Nanobody mutants against an SDR family oxidoreductase, followed substitution by substitution

Target, an SDR family oxidoreductase from Alphaproteobacteria: MPPCAALRASAYGVSKAALIQLTRNLAVEWGPSGIRVNSIAPGLIKTEFARELWEDPEWLEKIENRTPLRRIGTPEDIAGVALFLASDASAYVTGQVIVADGGELIS
Starting nanobody, numbered sequentially from its first residue: QVQLQESGGGLVQAGGSLRVSCAASGRPLSLYTTAWFRQAPGKEREFLAAMLTDAILAYGDSVRGRFTISRDYAKNSVDLQLDGLRPEDTAVYYCAALGRGSVGIRPGDYDYWGQGTQVTVSS

Co-folded model of the target and the binder:
Amino acid sequence: MPPCAALRASAYGVSKAALIQLTRNLAVEWGPSGIRVNSIAPGLIKTEFARELWEDPEWLEKIENRTPLRRIGTPEDIAGVALFLASDASAYVTGQVIVADGGELIS
Amino acid sequence: QVQLQESGGGLVQAGGSLRVSCAASGRPLSLYTTAWFRQAPGKEREFLAAMLTDAILAYGDSVRGRFTISRDYAKNSVDLQLDGLRPEDTAVYYCAALGRGSVGIRPGDYDYWGQGTQVTVSS
């Protein structure tokens, strides 16, 4: 049985460090079976669930000003990272967290 | 109790593309780890990909960049994009779900299954 089969995770109840470690643990456990495991950590993304926020021009301006790429992300930005992680271009990439936040975390 | 329904299968020429979708009824799909498997005639079910959370993606060796798992929030579905299809990809494609706090790569790890959608790739 995989050792991680019963592990539970929640965005609000699990630290970023715990999600990173889960990705690493699964990559190690499943690598010999030819399975790569990676995570995407998106920044703020323009979605229906965030509509109230990104329709607020003052909130949107603050986000844009603090983000090095000077824009809120889109689902297409995240889809591109997912495509990379599915492709042979990332064949040697496993156990990694890809932060896709327009540079906000390091700004 | 969640009920899963796959859609999007069909007949396609080699080199073509299809998108298969897994929709849930009864319970929101966000409560589950969702995986795609396939079963070719005479073969065991093979793991293709899983979305363990919105953040964690796992891909099987046979995918090799041709298949991409994604969540479609507008349709409340977990989809598998199948590109560069070959005759050997002919199989029934199955969606499976497991309670969100658990994860697995074997068919026996999953509690809920759809009926499958047939993908047939002609030369």

Every structure and every outcome below is a prediction model's opinion of the interface; nothing here was measured at the bench.

1. The first mutant carried A55→E/I56→L/G104→S. After A55→E/I56→L/G104→S, the affinity for the target was predicted to be lower. In the starting nanobody, A55 and I56 sat in CDR2, where A55 shared a backbone-to-backbone hydrogen bond with the target's I40 and I56 rested against the target's L22. G104, in CDR3, only grazed the target's W30. In the mutant, none of the three new residues could be placed with confidence. A charged E55 beside oily target residues may have been unwelcome, but the three substitutions came together and cannot be separated. The starting nanobody remained the incumbent.

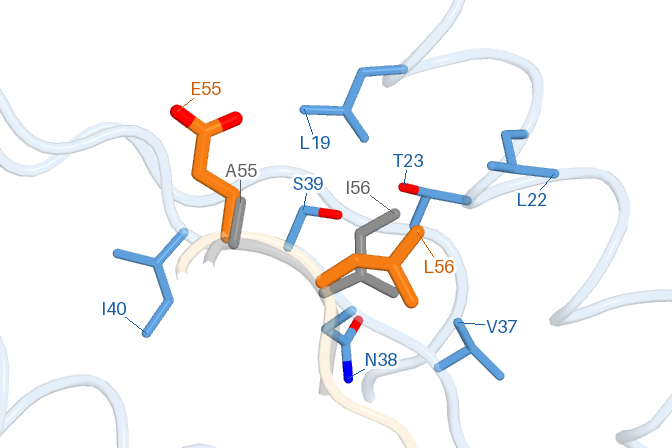
Binder substitutions I56→L and A55→E near the target's L19, L22, T23, V37, N38, S39 and I40, with old side chains gray, new ones orange and target residues blue. In every panel, a dashed line is a polar contact in that particular model; the text counts only contacts that most of the models share.

2. The next mutant tested I56→G alone. Put simply, I56→G was predicted to make this binder stick to the target less tightly. I56 had set its oily side chain against the target's L22, a helix residue. Glycine has no side chain to offer there, and G56 was no longer confidently positioned. The likely reason is the lost hydrophobic contact. The incumbent kept I56.

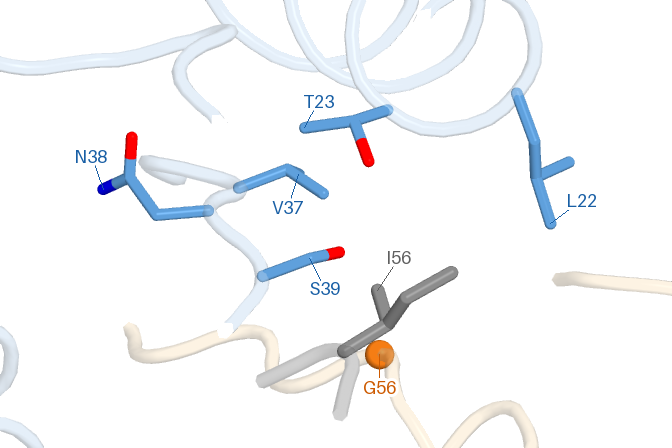
Binder substitution I56→G near the target's L22, T23, V37, N38 and S39.

3. This mutant carried G104→P in CDR3. Binding strength for the G104→P mutant seemed, by prediction, level with the incumbent's. P104 grazed the target's W30 much as G104 had. Around it, the contacts shifted: the binder's A58 and V103 no longer rested against W30, while the backbone of V103 gained a hydrogen bond to that same residue. One inference is that the gain and the losses roughly cancelled. The substitution was not carried forward.

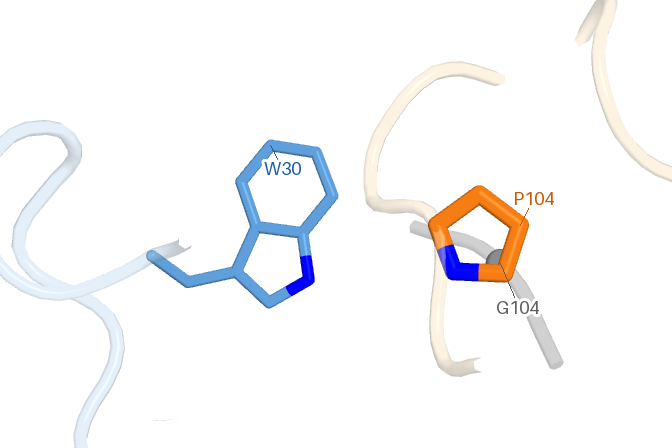
Binder substitution G104→P near the target's W30.

4. Here L57→G was made in CDR2. After L57→G, the affinity for the target was predicted to be lower. L57 had paired with the target's N38, a strand residue, through a backbone-to-backbone hydrogen bond. Glycine can still form such a bond in principle, yet G57 had no dependable placement. Glycine's extra flexibility, along with the loss of an oily side chain, may have loosened this stretch. L57 stayed in the incumbent.

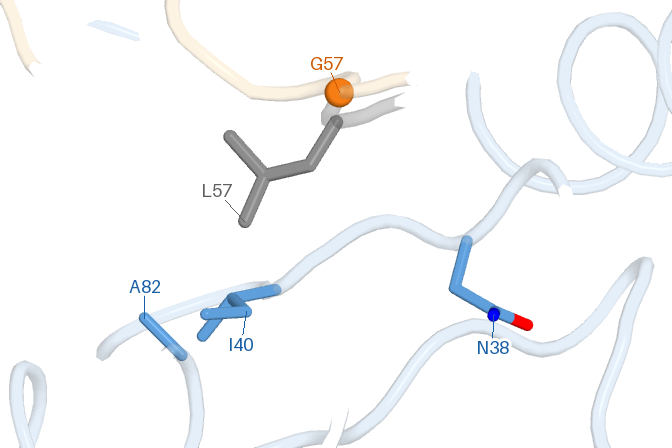
Binder substitution L57→G near the target's N38, I40 and A82.

5. The same position then received L57→N. Put simply, L57→N was predicted to make this binder stick to the target less tightly. The old backbone pairing with the target's N38 was not confidently recovered. Asparagine is polar, and the target's nearby I40 and A82 are not, so a poor match in polarity is a reasonable guess. The incumbent was unchanged.

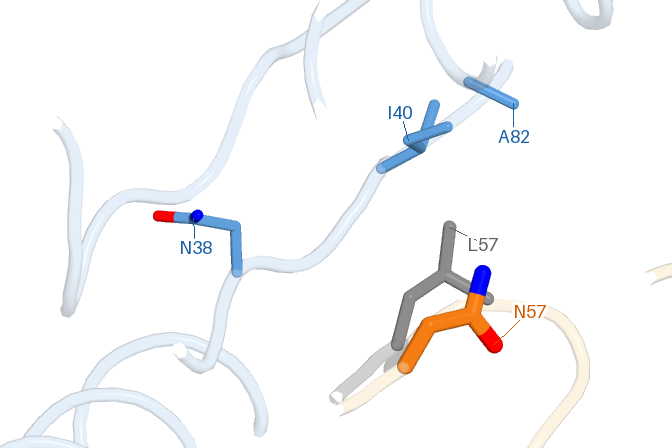
Binder substitution L57→N near the target's N38, I40 and A82.

6. A58→F came next, also in CDR2. Binding strength for the A58→F mutant seemed, by prediction, lower than for the incumbent. A58 had made a small contact with the target's W30. Phenylalanine is aromatic and might look like a natural partner for tryptophan, but F58 could not be placed reliably. It may simply have been too bulky for the room available. A58 was retained.

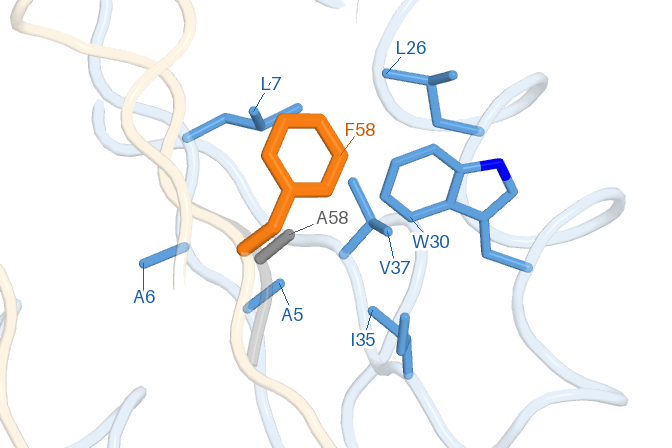
Binder substitution A58→F near the target's A5, A6, L7, L26, W30, I35 and V37.

7. This mutant carried D109→I, late in CDR3. After D109→I, the affinity for the target was predicted to be lower. D109 had no steady contact with the target to begin with, and I109 gained no trustworthy one. The contacts therefore do not explain the result. D109 stayed.

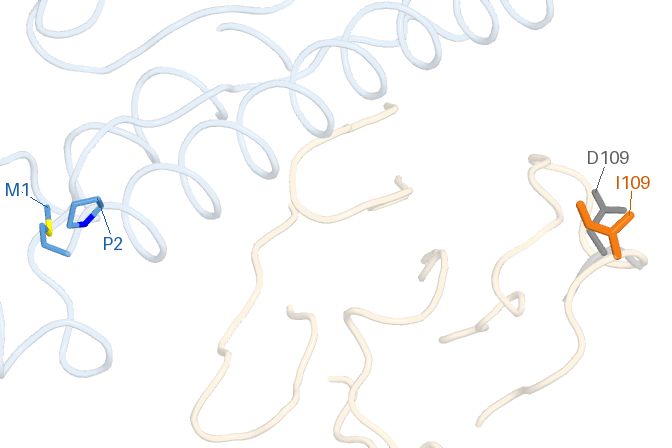
Binder substitution D109→I near the target's M1 and P2.

8. Three substitutions were combined here: L52→D/V103→I/I105→L. Put simply, L52→D/V103→I/I105→L was predicted to make this binder stick to the target less tightly. L52, in CDR2, had grazed the target's L26. In CDR3, V103 had rested against W30, and I105 against W30 and I35. None of the replacements was confidently posed. A negative charge near oily L26 is a plausible problem, since the other two swaps exchanged one oily side chain for another, but no single substitution can be blamed. The incumbent stayed as it was.

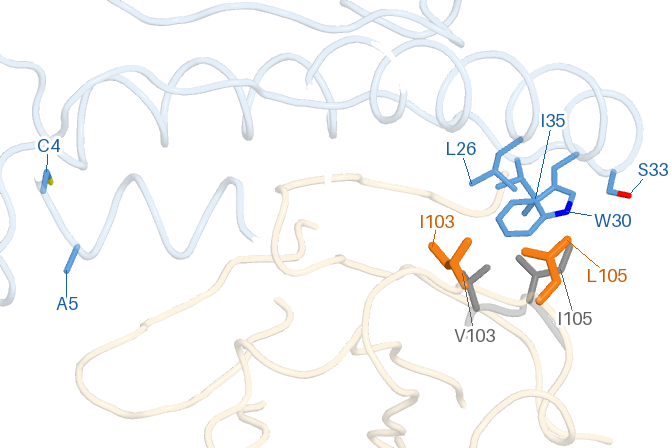
Binder substitutions V103→I and I105→L near the target's C4, A5, L26, W30, S33 and I35.

9. Position 57 was revisited with L57→D. Binding strength for the L57→D mutant seemed, by prediction, lower than for the incumbent. As with glycine and asparagine, the model lost its confident view of the pairing with the target's N38. Aspartate brings a charge toward the nonpolar I40 and A82, which probably suits them poorly. L57 was kept.

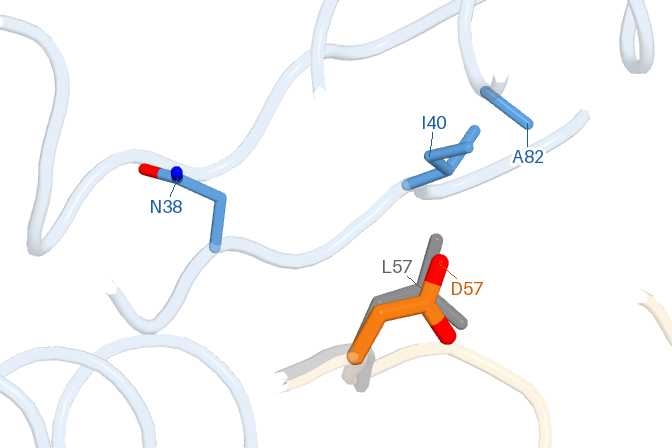
Binder substitution L57→D near the target's N38, I40 and A82.

10. Y59→G was tried next in CDR2. After Y59→G, the affinity for the target was predicted to be lower. Y59 had done two jobs: its backbone hydrogen-bonded with the backbone of the target's R36, and its ring lay against the target's A86. With G59, neither contact was confidently seen. Removing the whole ring likely cost the hydrophobic contact. Y59 remained.

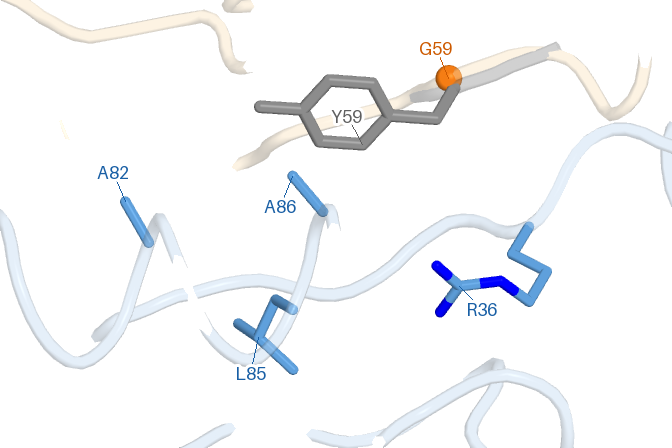
Binder substitution Y59→G near the target's R36, A82, L85 and A86.

11. This mutant combined A58→L/I105→V/D109→A. Put simply, A58→L/I105→V/D109→A was predicted to make this binder stick to the target less tightly. A58 and I105 had both touched the target's W30, with I105 also reaching I35, while D109 had no steady contact. All three new residues lacked a reliable placement. A larger side chain at 58 and a smaller one at 105 could each have disturbed the fit, but the substitutions were not separated. None was carried forward.

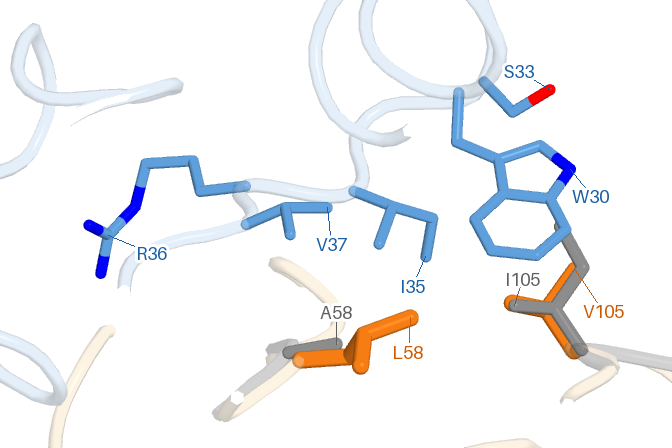
Binder substitutions A58→L and I105→V near the target's W30, S33, I35, R36 and V37.

12. Y59→F removed only the tyrosine's hydroxyl group. Binding strength for the Y59→F mutant seemed, by prediction, higher than for the incumbent. F59 kept the backbone pairing with the target's R36 and the contact with A86, and added L85. Elsewhere, the binder's T68 came to rest against the target's L83. A less polar ring probably suits these oily helix residues better. The mutant became the incumbent, carrying F59.

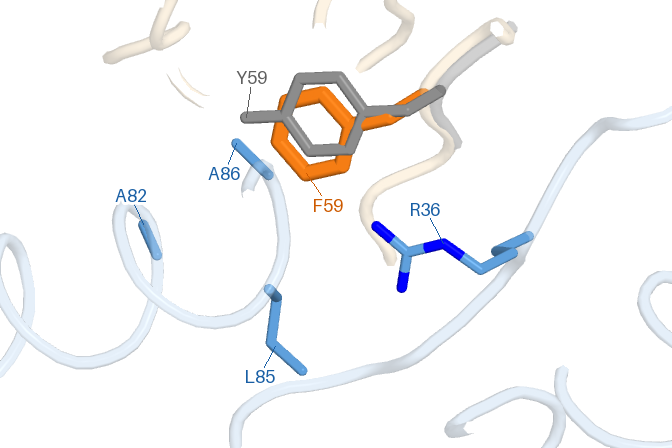
Binder substitution Y59→F near the target's R36, A82, L85 and A86.

13. L52→V was then added to that incumbent. After L52→V, the affinity for the target was predicted to be higher. L52 had only grazed the target's L26, whereas V52 settled firmly against both L26 and W30. The smaller side chain, still oily, apparently fitted this patch better. The new incumbent carried V52 and F59.

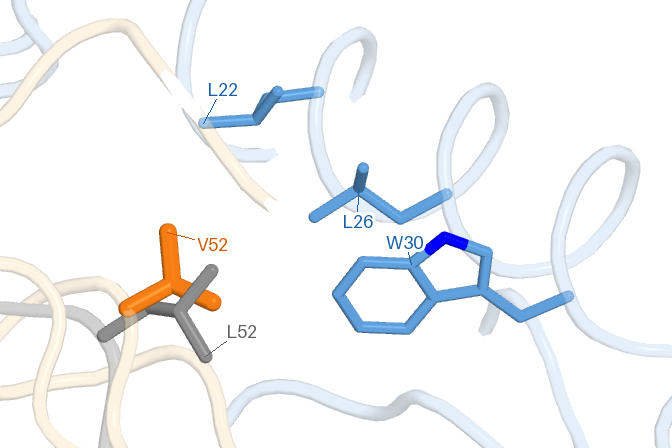
Binder substitution L52→V near the target's L22, L26 and W30.

14. A55→V/V103→G came as a pair. Put simply, A55→V/V103→G was predicted to make this binder stick to the target more tightly. V55 kept what A55 had: contact with the target's L19 and the backbone pairing with I40. V103 had lain against L26 and W30, while G103 merely grazed W30, and the neighboring S102 took up contact with L26. Valine's extra oily surface near L19 may have helped, but the pair was never split. Both substitutions joined the incumbent.

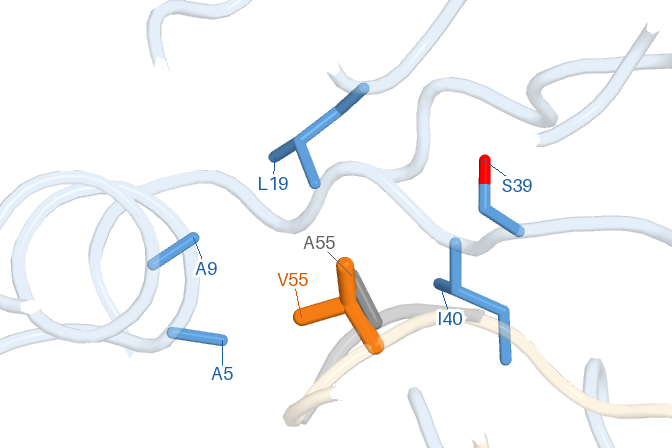
Binder substitution A55→V near the target's A5, A9, L19, S39 and I40.

15. L57→Y was tested alone on this incumbent. Binding strength for the L57→Y mutant seemed, by prediction, level with the incumbent's. Y57 preserved the backbone pairing with the target's N38 and the contact with A82, and its larger ring also reached I40. The added contact brought no predicted gain, and the contact list does not say why. The incumbent kept L57.

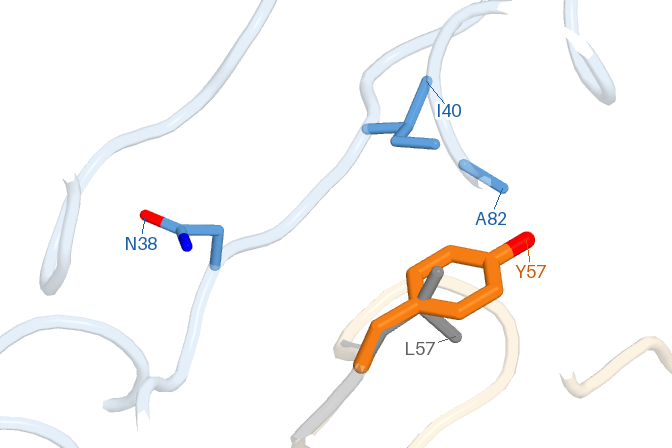
Binder substitution L57→Y near the target's N38, I40 and A82.

16. The same change returned in company, as L57→Y/G104→D/I105→F. After L57→Y/G104→D/I105→F, the affinity for the target was predicted to be higher. Y57 touched the same residues as before, and D104 grazed W30 as G104 had. F105 held the target's W30 and I35 and extended to V37, while the binder's R106 gained W30. In exchange, V52 and A58 let go of W30, and S102 of L26. Because L57→Y alone had been neutral, the gain presumably needed one or both of the others; the broad, oily ring of F105 is a candidate, not a proven cause. All three joined the incumbent.

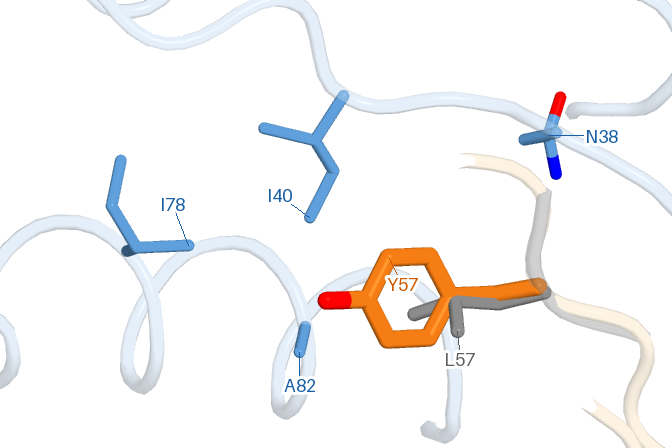
Binder substitution L57→Y near the target's N38, I40, I78 and A82.

17. The last mutant carried I56→S/F59→M. Put simply, I56→S/F59→M was predicted to make this binder stick to the target much less tightly. I56 had rested against the target's L19, L22 and S39; S56 kept only a hydrogen bond to S39. M59 held the backbone pairing with R36 and the contact with A86 but lost L85. The backbone of G103 gained a hydrogen bond to W30, evidently too little to compensate. Lost hydrophobic contact is the likely theme, though the two shares cannot be divided. Neither substitution was kept.

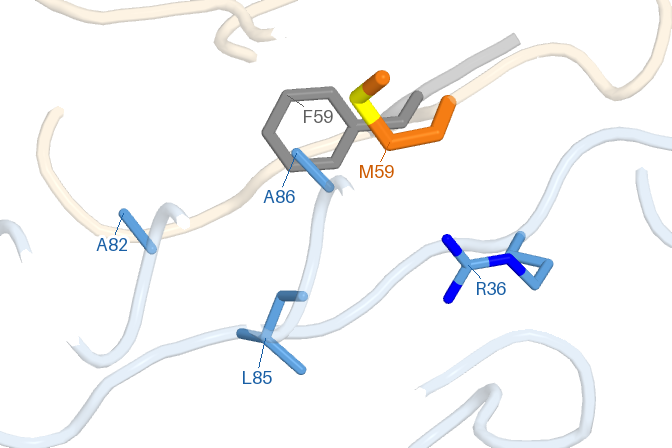
Binder substitution F59→M near the target's R36, A82, L85 and A86.

The overall best was therefore the mutant from trial 16, predicted to bind far more strongly than the starting nanobody. It carried L52→V/A55→V/L57→Y/Y59→F/V103→G/G104→D/I105→F.

Final nanobody: QVQLQESGGGLVQAGGSLRVSCAASGRPLSLYTTAWFRQAPGKEREFLAAMVTDVIYAFGDSVRGRFTISRDYAKNSVDLQLDGLRPEDTAVYYCAALGRGSGDFRPGDYDYWGQGTQVTVSS

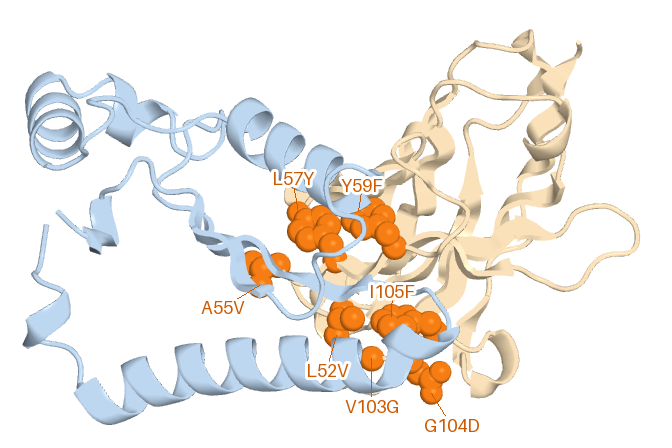
The whole final complex, with the target pale blue, the binder pale orange, and side chains that differ from the start shown as orange spheres.

What this target wants from a binder, as far as the predictions go, is a CDR2 strand that pairs with its backbone at R36, N38 and I40 while presenting oily side chains to its helices. Position 56 favored isoleucine against L19 and L22; glycine did worse alone, and serine did worse in a pair. Position 59 favored phenylalanine over tyrosine, with glycine a poor choice. Position 57 accepted leucine or tyrosine, but not glycine, asparagine or aspartate. Valine was favored at 52, and also appeared at 55 in a successful pair. A58 was best left small: phenylalanine lowered the prediction, as did a combination containing leucine.

In CDR3, the predictions favored an aromatic residue at 105, facing W30, I35 and V37, though only as part of a trio. Position 104 tolerated proline, and D109 was best left alone for reasons the contacts do not reveal. Above all, the predictions advise against putting charge, or bare glycine, where CDR2 meets the target's oily surface.